Side-chain recognition between a minibinder and ribosomal silencing factor RsfS

The target was ribosomal silencing factor RsfS, from the Terrabacteria group.

Target sequence: MSNQAKEMAQKIAEWIDEKKGKDIDVLNIENLSTIADYFVLASGTSTTQVQAIADHIEEKAEKFEEFSLLRKEGYREGRWILLDFNEVIVHVFHEEERDFYKLERLWQDAKNINLKRD

Starting minibinder sequence: RARFLRELRRSFPPLDKADLAEVVEIIGEPPESGSLAHLHAEVMEIVERAAREQGLDVEEARARAFQGFVQFRRSFLADPELREEVEAYLES

Co-folded model of the target and the binder:
């Protein structure tokens, strides 16, 4: 179960990278939260890119049964799009919003599986 | 119910009932009524103020509240009766 969630998160990170998403982080939050096993975080440089990244994730995820999109929020504005795949939750931010939320603090206190090389 | 309230209170710095009621109201706003970023910013203003007033680490409080916002919004959107129950308790 948790190995599947890790594989899901890693696939999402690859799909984000295909759309040139920036600052891609995979956070193992199993010890911090009961709602999900992983957060996948990424940034785009424009609201259009943020939307395109989210669209790409959804299109790729449709090929796999383990990806069931439960909820999508923030798409219209394109400042913070949340994709809830149950055990993995994806957050795609406009880069300006990323700094505002100060999420670096969460990284410092959590186990972080960072894939941002690509 | 009581377990949910304990979990809610763990994600945020100590808030009085009025502030907690405001946080619950914001977290539970329907998706079509506003942007996720805007709703989260409103919650963070309350969290940051409370953390500063109590001498707590503001950045840690913000990070915990981000996780709480995501967790409890999922719960409230999935179960509107739960949101109503919590709001009623906070008004009493």

All structures and binding effects described here were predicted from computer models of the interface, and none was measured.

The first design combined Q67W, R73Q and R74L, and the modelled interaction got weaker. All three positions lay in the binder's fourth helix. Arg73 had formed a salt bridge with target Glu73, while Arg74 had paired with target Asp84 and hydrogen-bonded to the backbone of Ile35 and Asn86. Their neutral replacements kept none of these bonds, and Trp67 gave up a hydrogen bond to the backbone of target Leu32. New nonpolar contacts from Trp67 and Leu74 apparently did not compensate. The starting sequence remained the working design, the one to be mutated next.

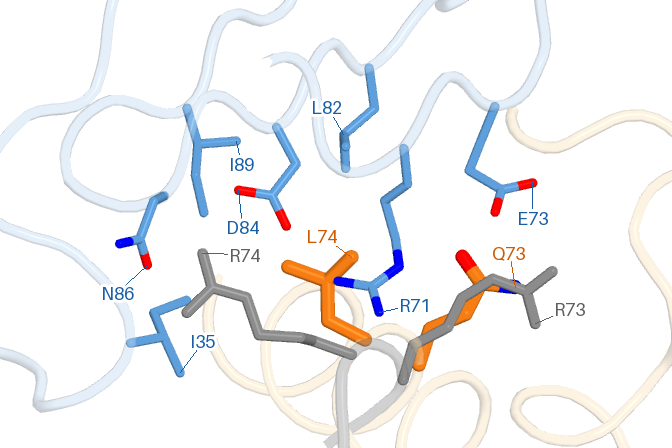
R74L and R73Q near target Arg71, Glu73 and Asp84, with old side chains in gray, new ones in orange and target residues in blue. Dashes in these pictures mark polar contacts in a single prediction; some don't hold up in repeat predictions, and the text doesn't count them.

D57K, A63V and Q67E together left predicted binding about the same and were not kept. Binder position 57, in a loop, had no steady contact with either charge. Val63 reached target Trp107 as well as Leu106, whereas Glu67 only grazed the Leu32 and Ser33 that glutamine had rested against. A small gain and a small loss may have cancelled.

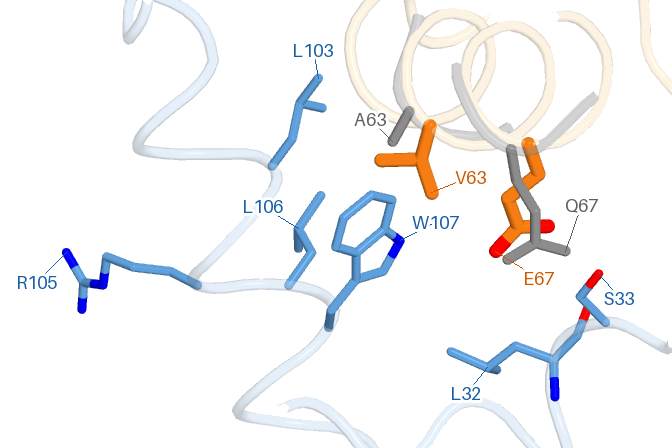
Q67E and A63V with target Leu32, Ser33, Leu106 and Trp107.

The combination of L36I, E59D and R83Q was predicted to improve binding and became the working design. In the binder's third helix, Ile36 met the same target strand residues as leucine had: Glu73, Trp80 and Leu82. Asp59 came within marginal reach of target Lys102 and Arg105, suitable partners for an acid, and position 83 stayed clear of the target. The contacts changed too little to show which mutation mattered.

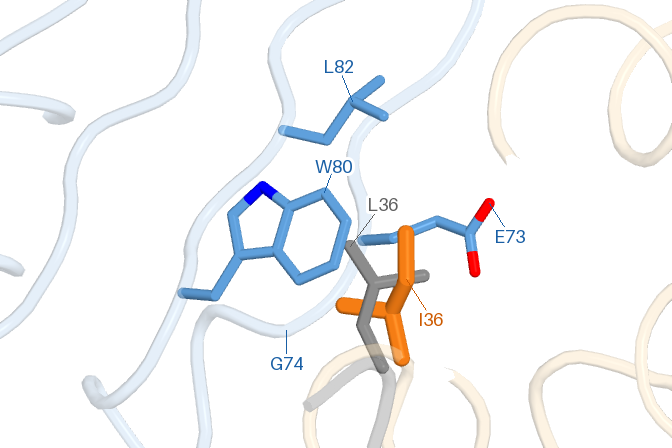
L36I beside target Glu73, Trp80 and Leu82.

I36W with E60A was computed to be strongly unfavorable. Binder Trp36 touched the same target residues as isoleucine, but Phe66 lost its contact with target Phe39, and Ala60 no longer reached target Leu106. The bulky indole may have held the binder's helices away from the target's sheet, although the shortening at position 60 could also have contributed.

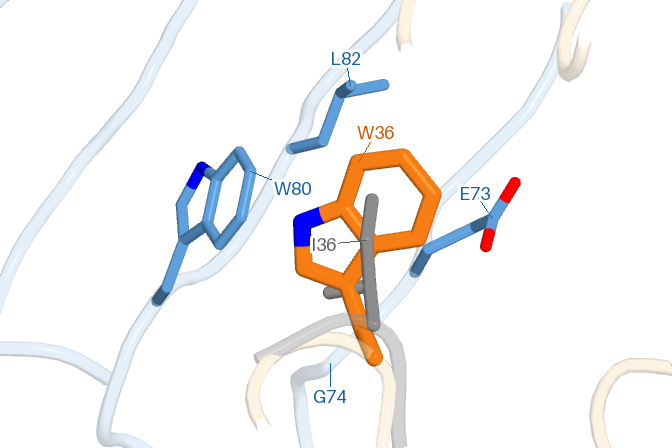
I36W against target Glu73, Trp80 and Leu82.

A design carrying I36T and Q67S came out far behind in the prediction. It could not be placed reliably on the target, so its contacts are unknown. Threonine put a hydroxyl where binder Ile36 had offered hydrocarbon to target Trp80 and Leu82, and serine shortened the side chain that had hydrogen-bonded to target Ser33. Either could plausibly have loosened the fit.

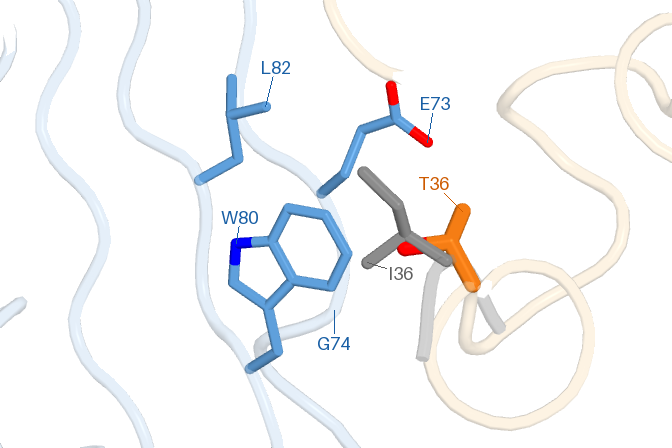
I36T near target Trp80 and Leu82, with the variant laid onto the earlier design's pose.

Q67L, made alone, was predicted to stabilize the complex. The binder exchanged glutamine's hydrogen bond to target Ser33 for leucine contacts with Phe39 and Trp107. Its Gln71 now bonded to Ser33 instead, and its Asp57 formed a salt bridge with target Arg105. Leucine probably helped by covering aromatic surface while a neighbor took over the polar role. The mutation joined the working design.

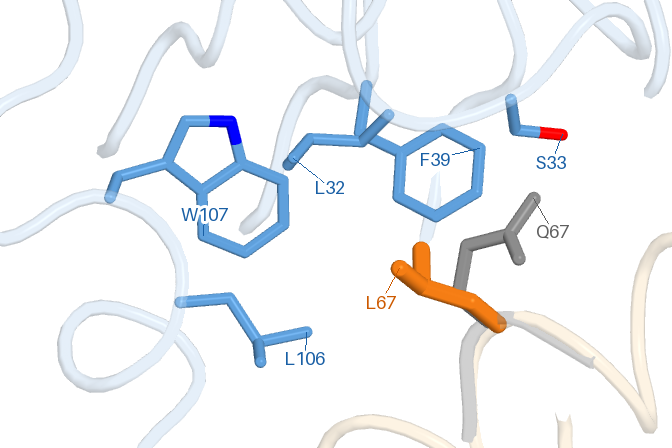
Q67L among target Leu32, Ser33, Phe39 and Trp107.

S92Q made no appreciable difference to the prediction and was dropped. Neither side chain at the binder's C-terminus had a lasting contact with the target.

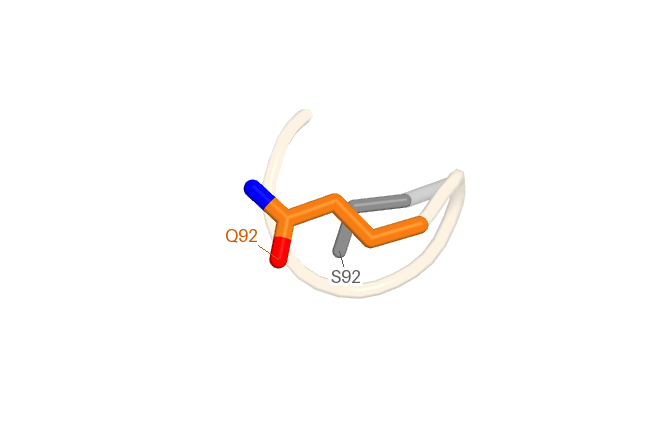
S92Q, with no target residue close enough to be drawn.

With P31I, S35N and Q71R, the modelled interaction again held level. Binder Ile31 made firmer contact with target Glu73 than proline had, and Asn35 preserved serine's hydrogen bond to target Glu77. Binder Arg71 still lay against target Ile35 but lost the bond to Ser33. These looked like roughly even exchanges, and none was retained.

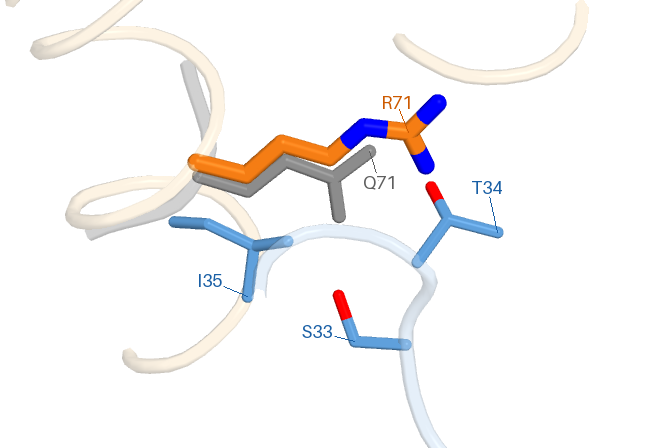
Q71R beside target Ser33, Thr34 and Ile35.

A63S and R64L were likewise computed to be about neutral and were set aside. Binder Ala63 had nestled against target Leu103 and Leu106, which serine only brushed, and Leu64 gave up arginine's contact with Leu106. A new salt bridge from binder Glu60 to target Arg105 may have offset those losses.

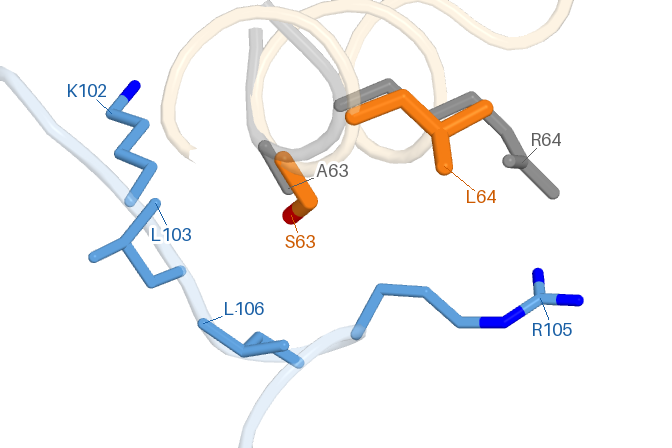
A63S and R64L near target Leu103, Arg105 and Leu106.

Introducing D57L, F69Y and R74Y made the modelled interaction much weaker. Binder Leu57 could not keep the salt bridge to target Arg105, and Tyr69 largely withdrew from target Trp80. Tyr74 found a hydrogen bond to target Glu73 but abandoned the Asp84 salt bridge and the backbone bonds. As in the first design, a setback accompanied the removal of Arg74, whose charged, multiply donating tip seemed hard to replace, though other mutations were present both times.

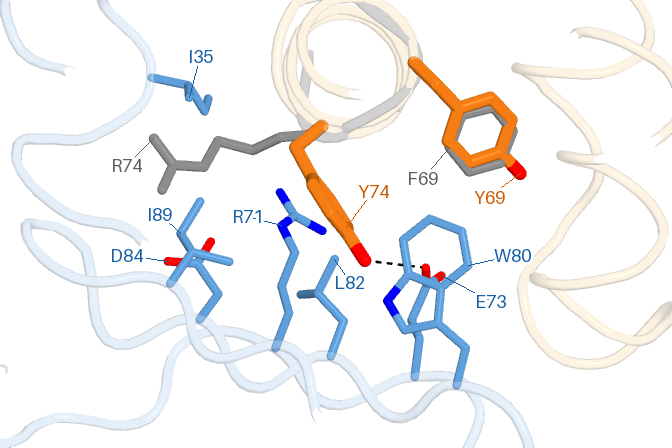
R74Y and F69Y with target Ile35, Glu73, Trp80 and Asp84.

A63T, L67K and L77A were predicted to impair binding severely. Binder Lys67 lost leucine's contacts with target Phe39 and Trp107, consistent with the cost of bringing a charge to a nonpolar patch. Thr63 shifted from target Leu103 toward Arg105, and Ala77 no longer reached target Arg71. The binder's fourth helix thus lost support at several points at once.

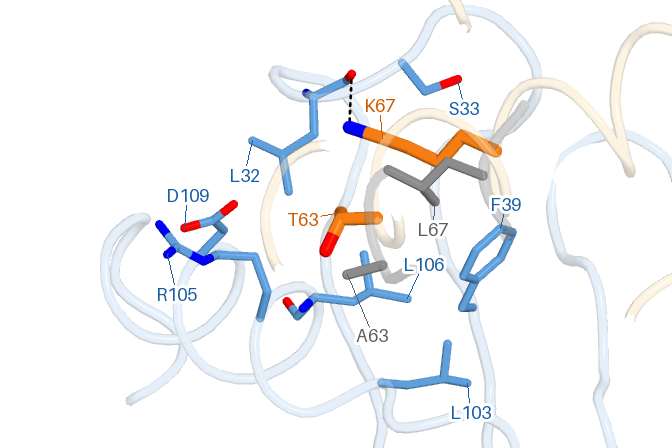
L67K and A63T near target Phe39, Leu103, Arg105 and Leu106.

The design with M44H, E60Q and F69R also fell far behind in the prediction. Binder position 44 made no steady target contact before or after, and position 60 remained marginal. The clearest change was at 69, where phenylalanine had lain against target Trp80 and arginine instead paired with target Glu73. That salt bridge was probably a poor substitute for covering the indole ring.

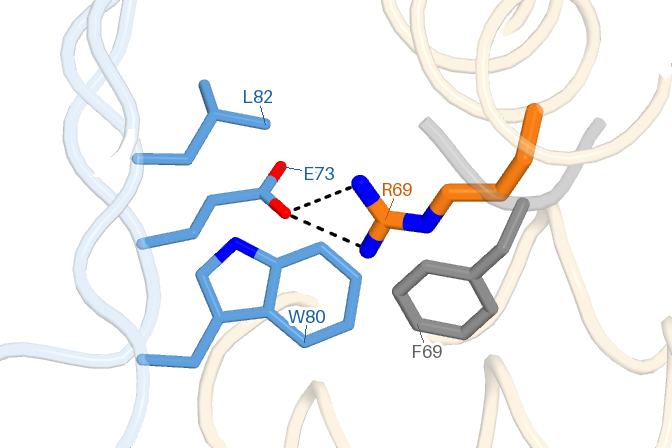
F69R beside target Glu73, Trp80 and Leu82.

D59Y, R64F and L77E proved unfavorable in the calculation. Binder Asp59, which in the working design's model formed a salt bridge with target Arg105, became a tyrosine that merely leaned on it. Phe64 touched target Leu115 instead of Leu106. Binder Glu77 gained a salt bridge to target Arg71 but also approached target Glu73, so repulsion may have eroded the benefit.

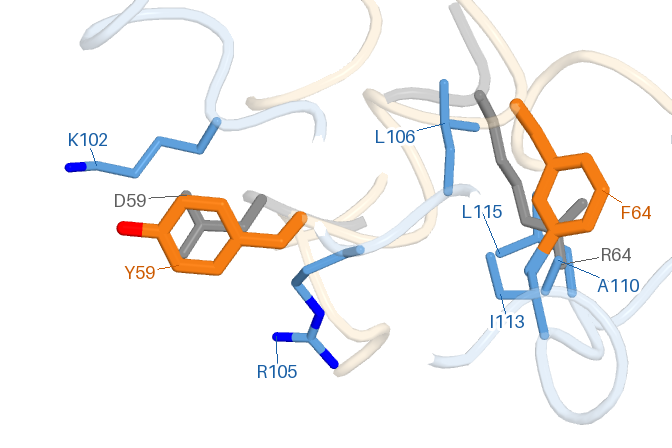
D59Y and R64F with target Arg105, Leu106 and Leu115.

R62A with L67S was predicted to destabilize the complex. Binder Ser67 only skimmed target Phe39 and lost Trp107, while Ala62 touched target Lys102 in place of Phe100. The binder's Ala63 also parted from target Leu103 and Leu106. A small polar residue at 67 probably left the hydrophobic patch underfilled.

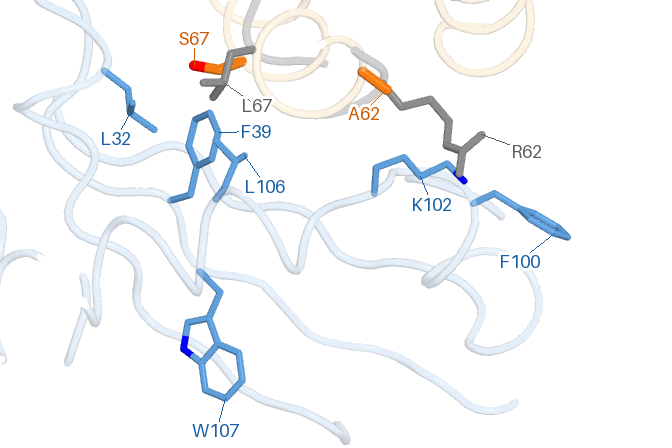
L67S and R62A near target Phe39, Phe100, Lys102 and Trp107.

The modelled interaction also got weaker with L67I and L77Q. Binder Ile67 contacted target Leu32 rather than Phe39 and Trp107, suggesting that branching close to the backbone denied it leucine's reach. Gln77 replaced a nonpolar contact with target Arg71 by hydrogen bonds to Arg71 and Glu73, but the pair of mutations still gave a net predicted loss.

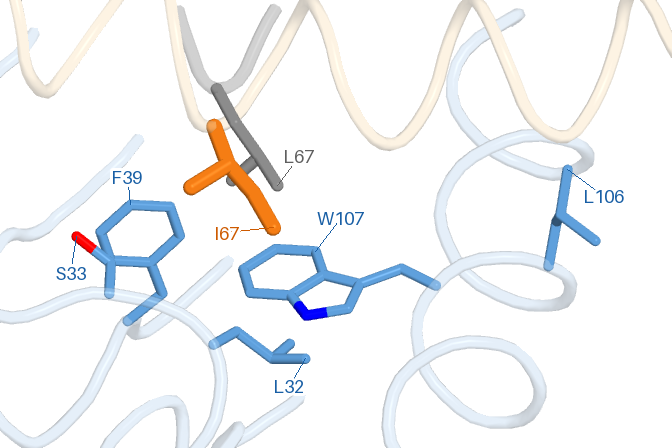
L67I among target Leu32, Phe39 and Trp107.

F66M and L67F together came out behind in the prediction. Binder Phe66 had sat in a cluster of target Phe39, Trp80, His91, Phe93 and Leu103, of which methionine retained only Trp80 and Leu103. Phe67 spread from target Ile29 to Leu106, but Gln71 lost its bond to target Ser33. Wider contact at 67 apparently could not replace a well-seated ring at 66.

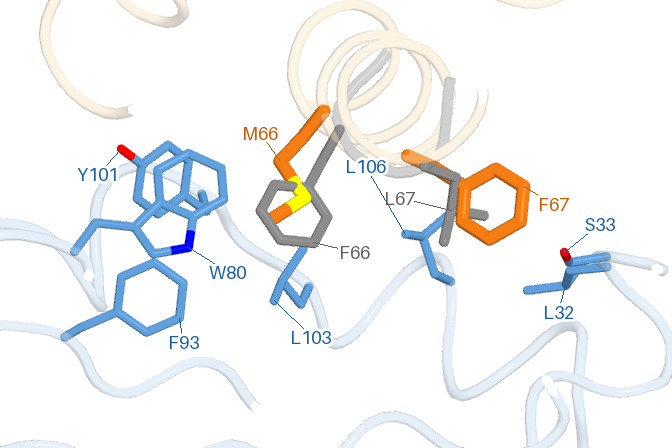
F66M and L67F with target Leu32, Trp80, Phe93 and Leu103.

R62K alone left the computed interaction essentially unchanged and was not adopted. Binder Arg62 had rested on target Phe100. Lysine formed a salt bridge with target Asp99 but came close to the like charge of Lys102, perhaps balancing attraction against repulsion.

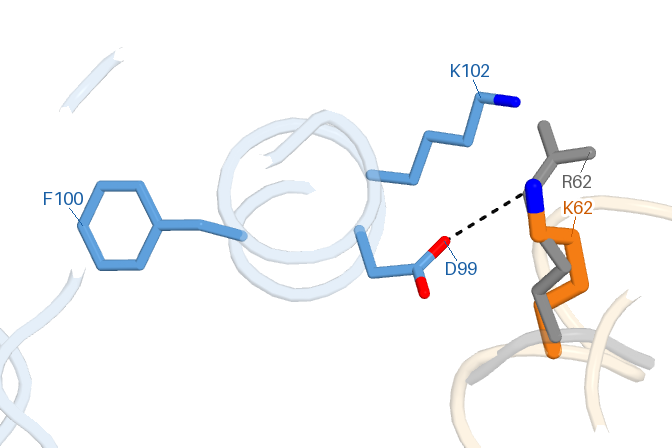
R62K near target Asp99, Phe100 and Lys102.

When R62K was paired with R73E, predicted binding was greatly impaired. Since R62K had been neutral alone, the charge reversal was the likely cause. Binder Arg73 had paired with target Glu73 while tolerating the nearby target Arg71, and glutamate inverted that arrangement, bridging to Arg71 and facing the target's acid. The binder also lost the Gln71 bond to target Ser33 and the Arg74 contact with target Ile35. The two ways of pairing charges were evidently not equivalent in the model.

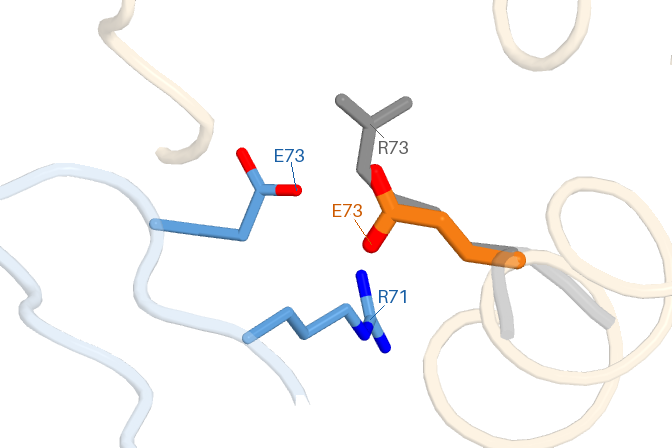
R73E facing target Arg71 and Glu73.

A37V with R62V was predicted to stabilize the complex, and both were kept. In the binder's third helix, Val37 settled against target Arg79, which alanine had scarcely reached. Val62 lay against target Lys102 instead of Phe100, and binder Asp59 gained a salt bridge to that lysine. Both valines probably used the hydrocarbon stems of basic side chains as packing surface, although their contributions were not separated.

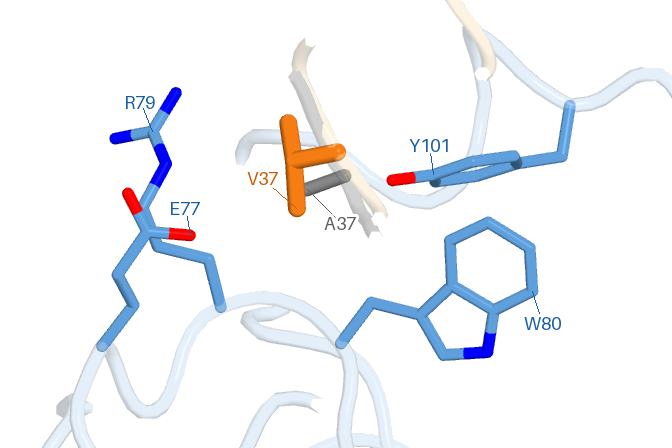
A37V beside target Glu77, Arg79 and Trp80.

This last design was the best overall. It carried L36I, A37V, E59D, R62V, Q67L and R83Q, its interface was modelled with confidence, and its predicted binding was far stronger than that of the starting sequence.

Final minibinder sequence: RARFLRELRRSFPPLDKADLAEVVEIIGEPPESGSIVHLHAEVMEIVERAAREQGLDVDEAVARAFLGFVQFRRSFLADPELQEEVEAYLES

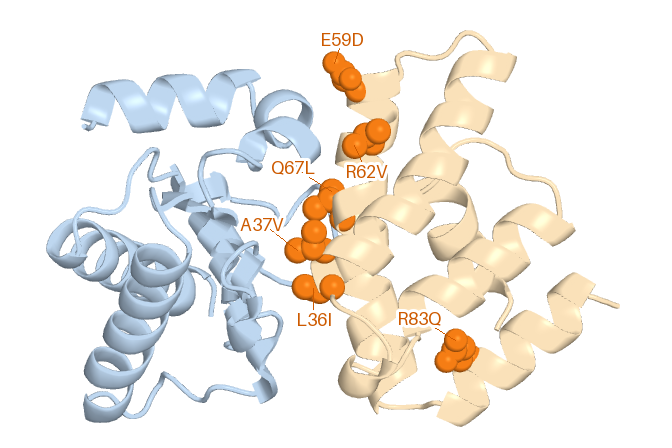
The whole final complex, with the target in pale blue, the binder in pale orange and side chains that differ from the start as orange spheres.

The predictions favored a binder that covered the target's sheet with closely fitted nonpolar side chains. Binder Phe66 filled the cluster around target Phe39, Trp80 and Phe93, Phe69 and His40 lay against Trp80, and Val70 met Leu82 and His91. Position 36 was best served by a medium aliphatic residue such as isoleucine. At 67, leucine beside target Phe39 had the clearest individual support, and no design with a larger, beta-branched, small polar or charged residue there came out ahead. Valines at 37 and 62 suited the margins, beside target Arg79 and Lys102.

Around this core, the predictions favored binder Arg73 opposite target Glu73, Arg74 opposite Asp84 and the nearby loop backbone, and Leu77 against target Arg71. Aspartates at 57 and 59 complemented the basic patch of target Lys102 and Arg105, while binder Ser35 and Gln71 supplied hydrogen bonds to target Glu77 and Ser33 but appeared more replaceable. The changes to avoid, mostly judged in combination, were tryptophan or threonine at 36, loss of either phenylalanine at 66 or 69, removal of Arg74 and charge reversal at 73. An added salt bridge or hydrogen bond did not ensure a predicted gain when it displaced an established contact.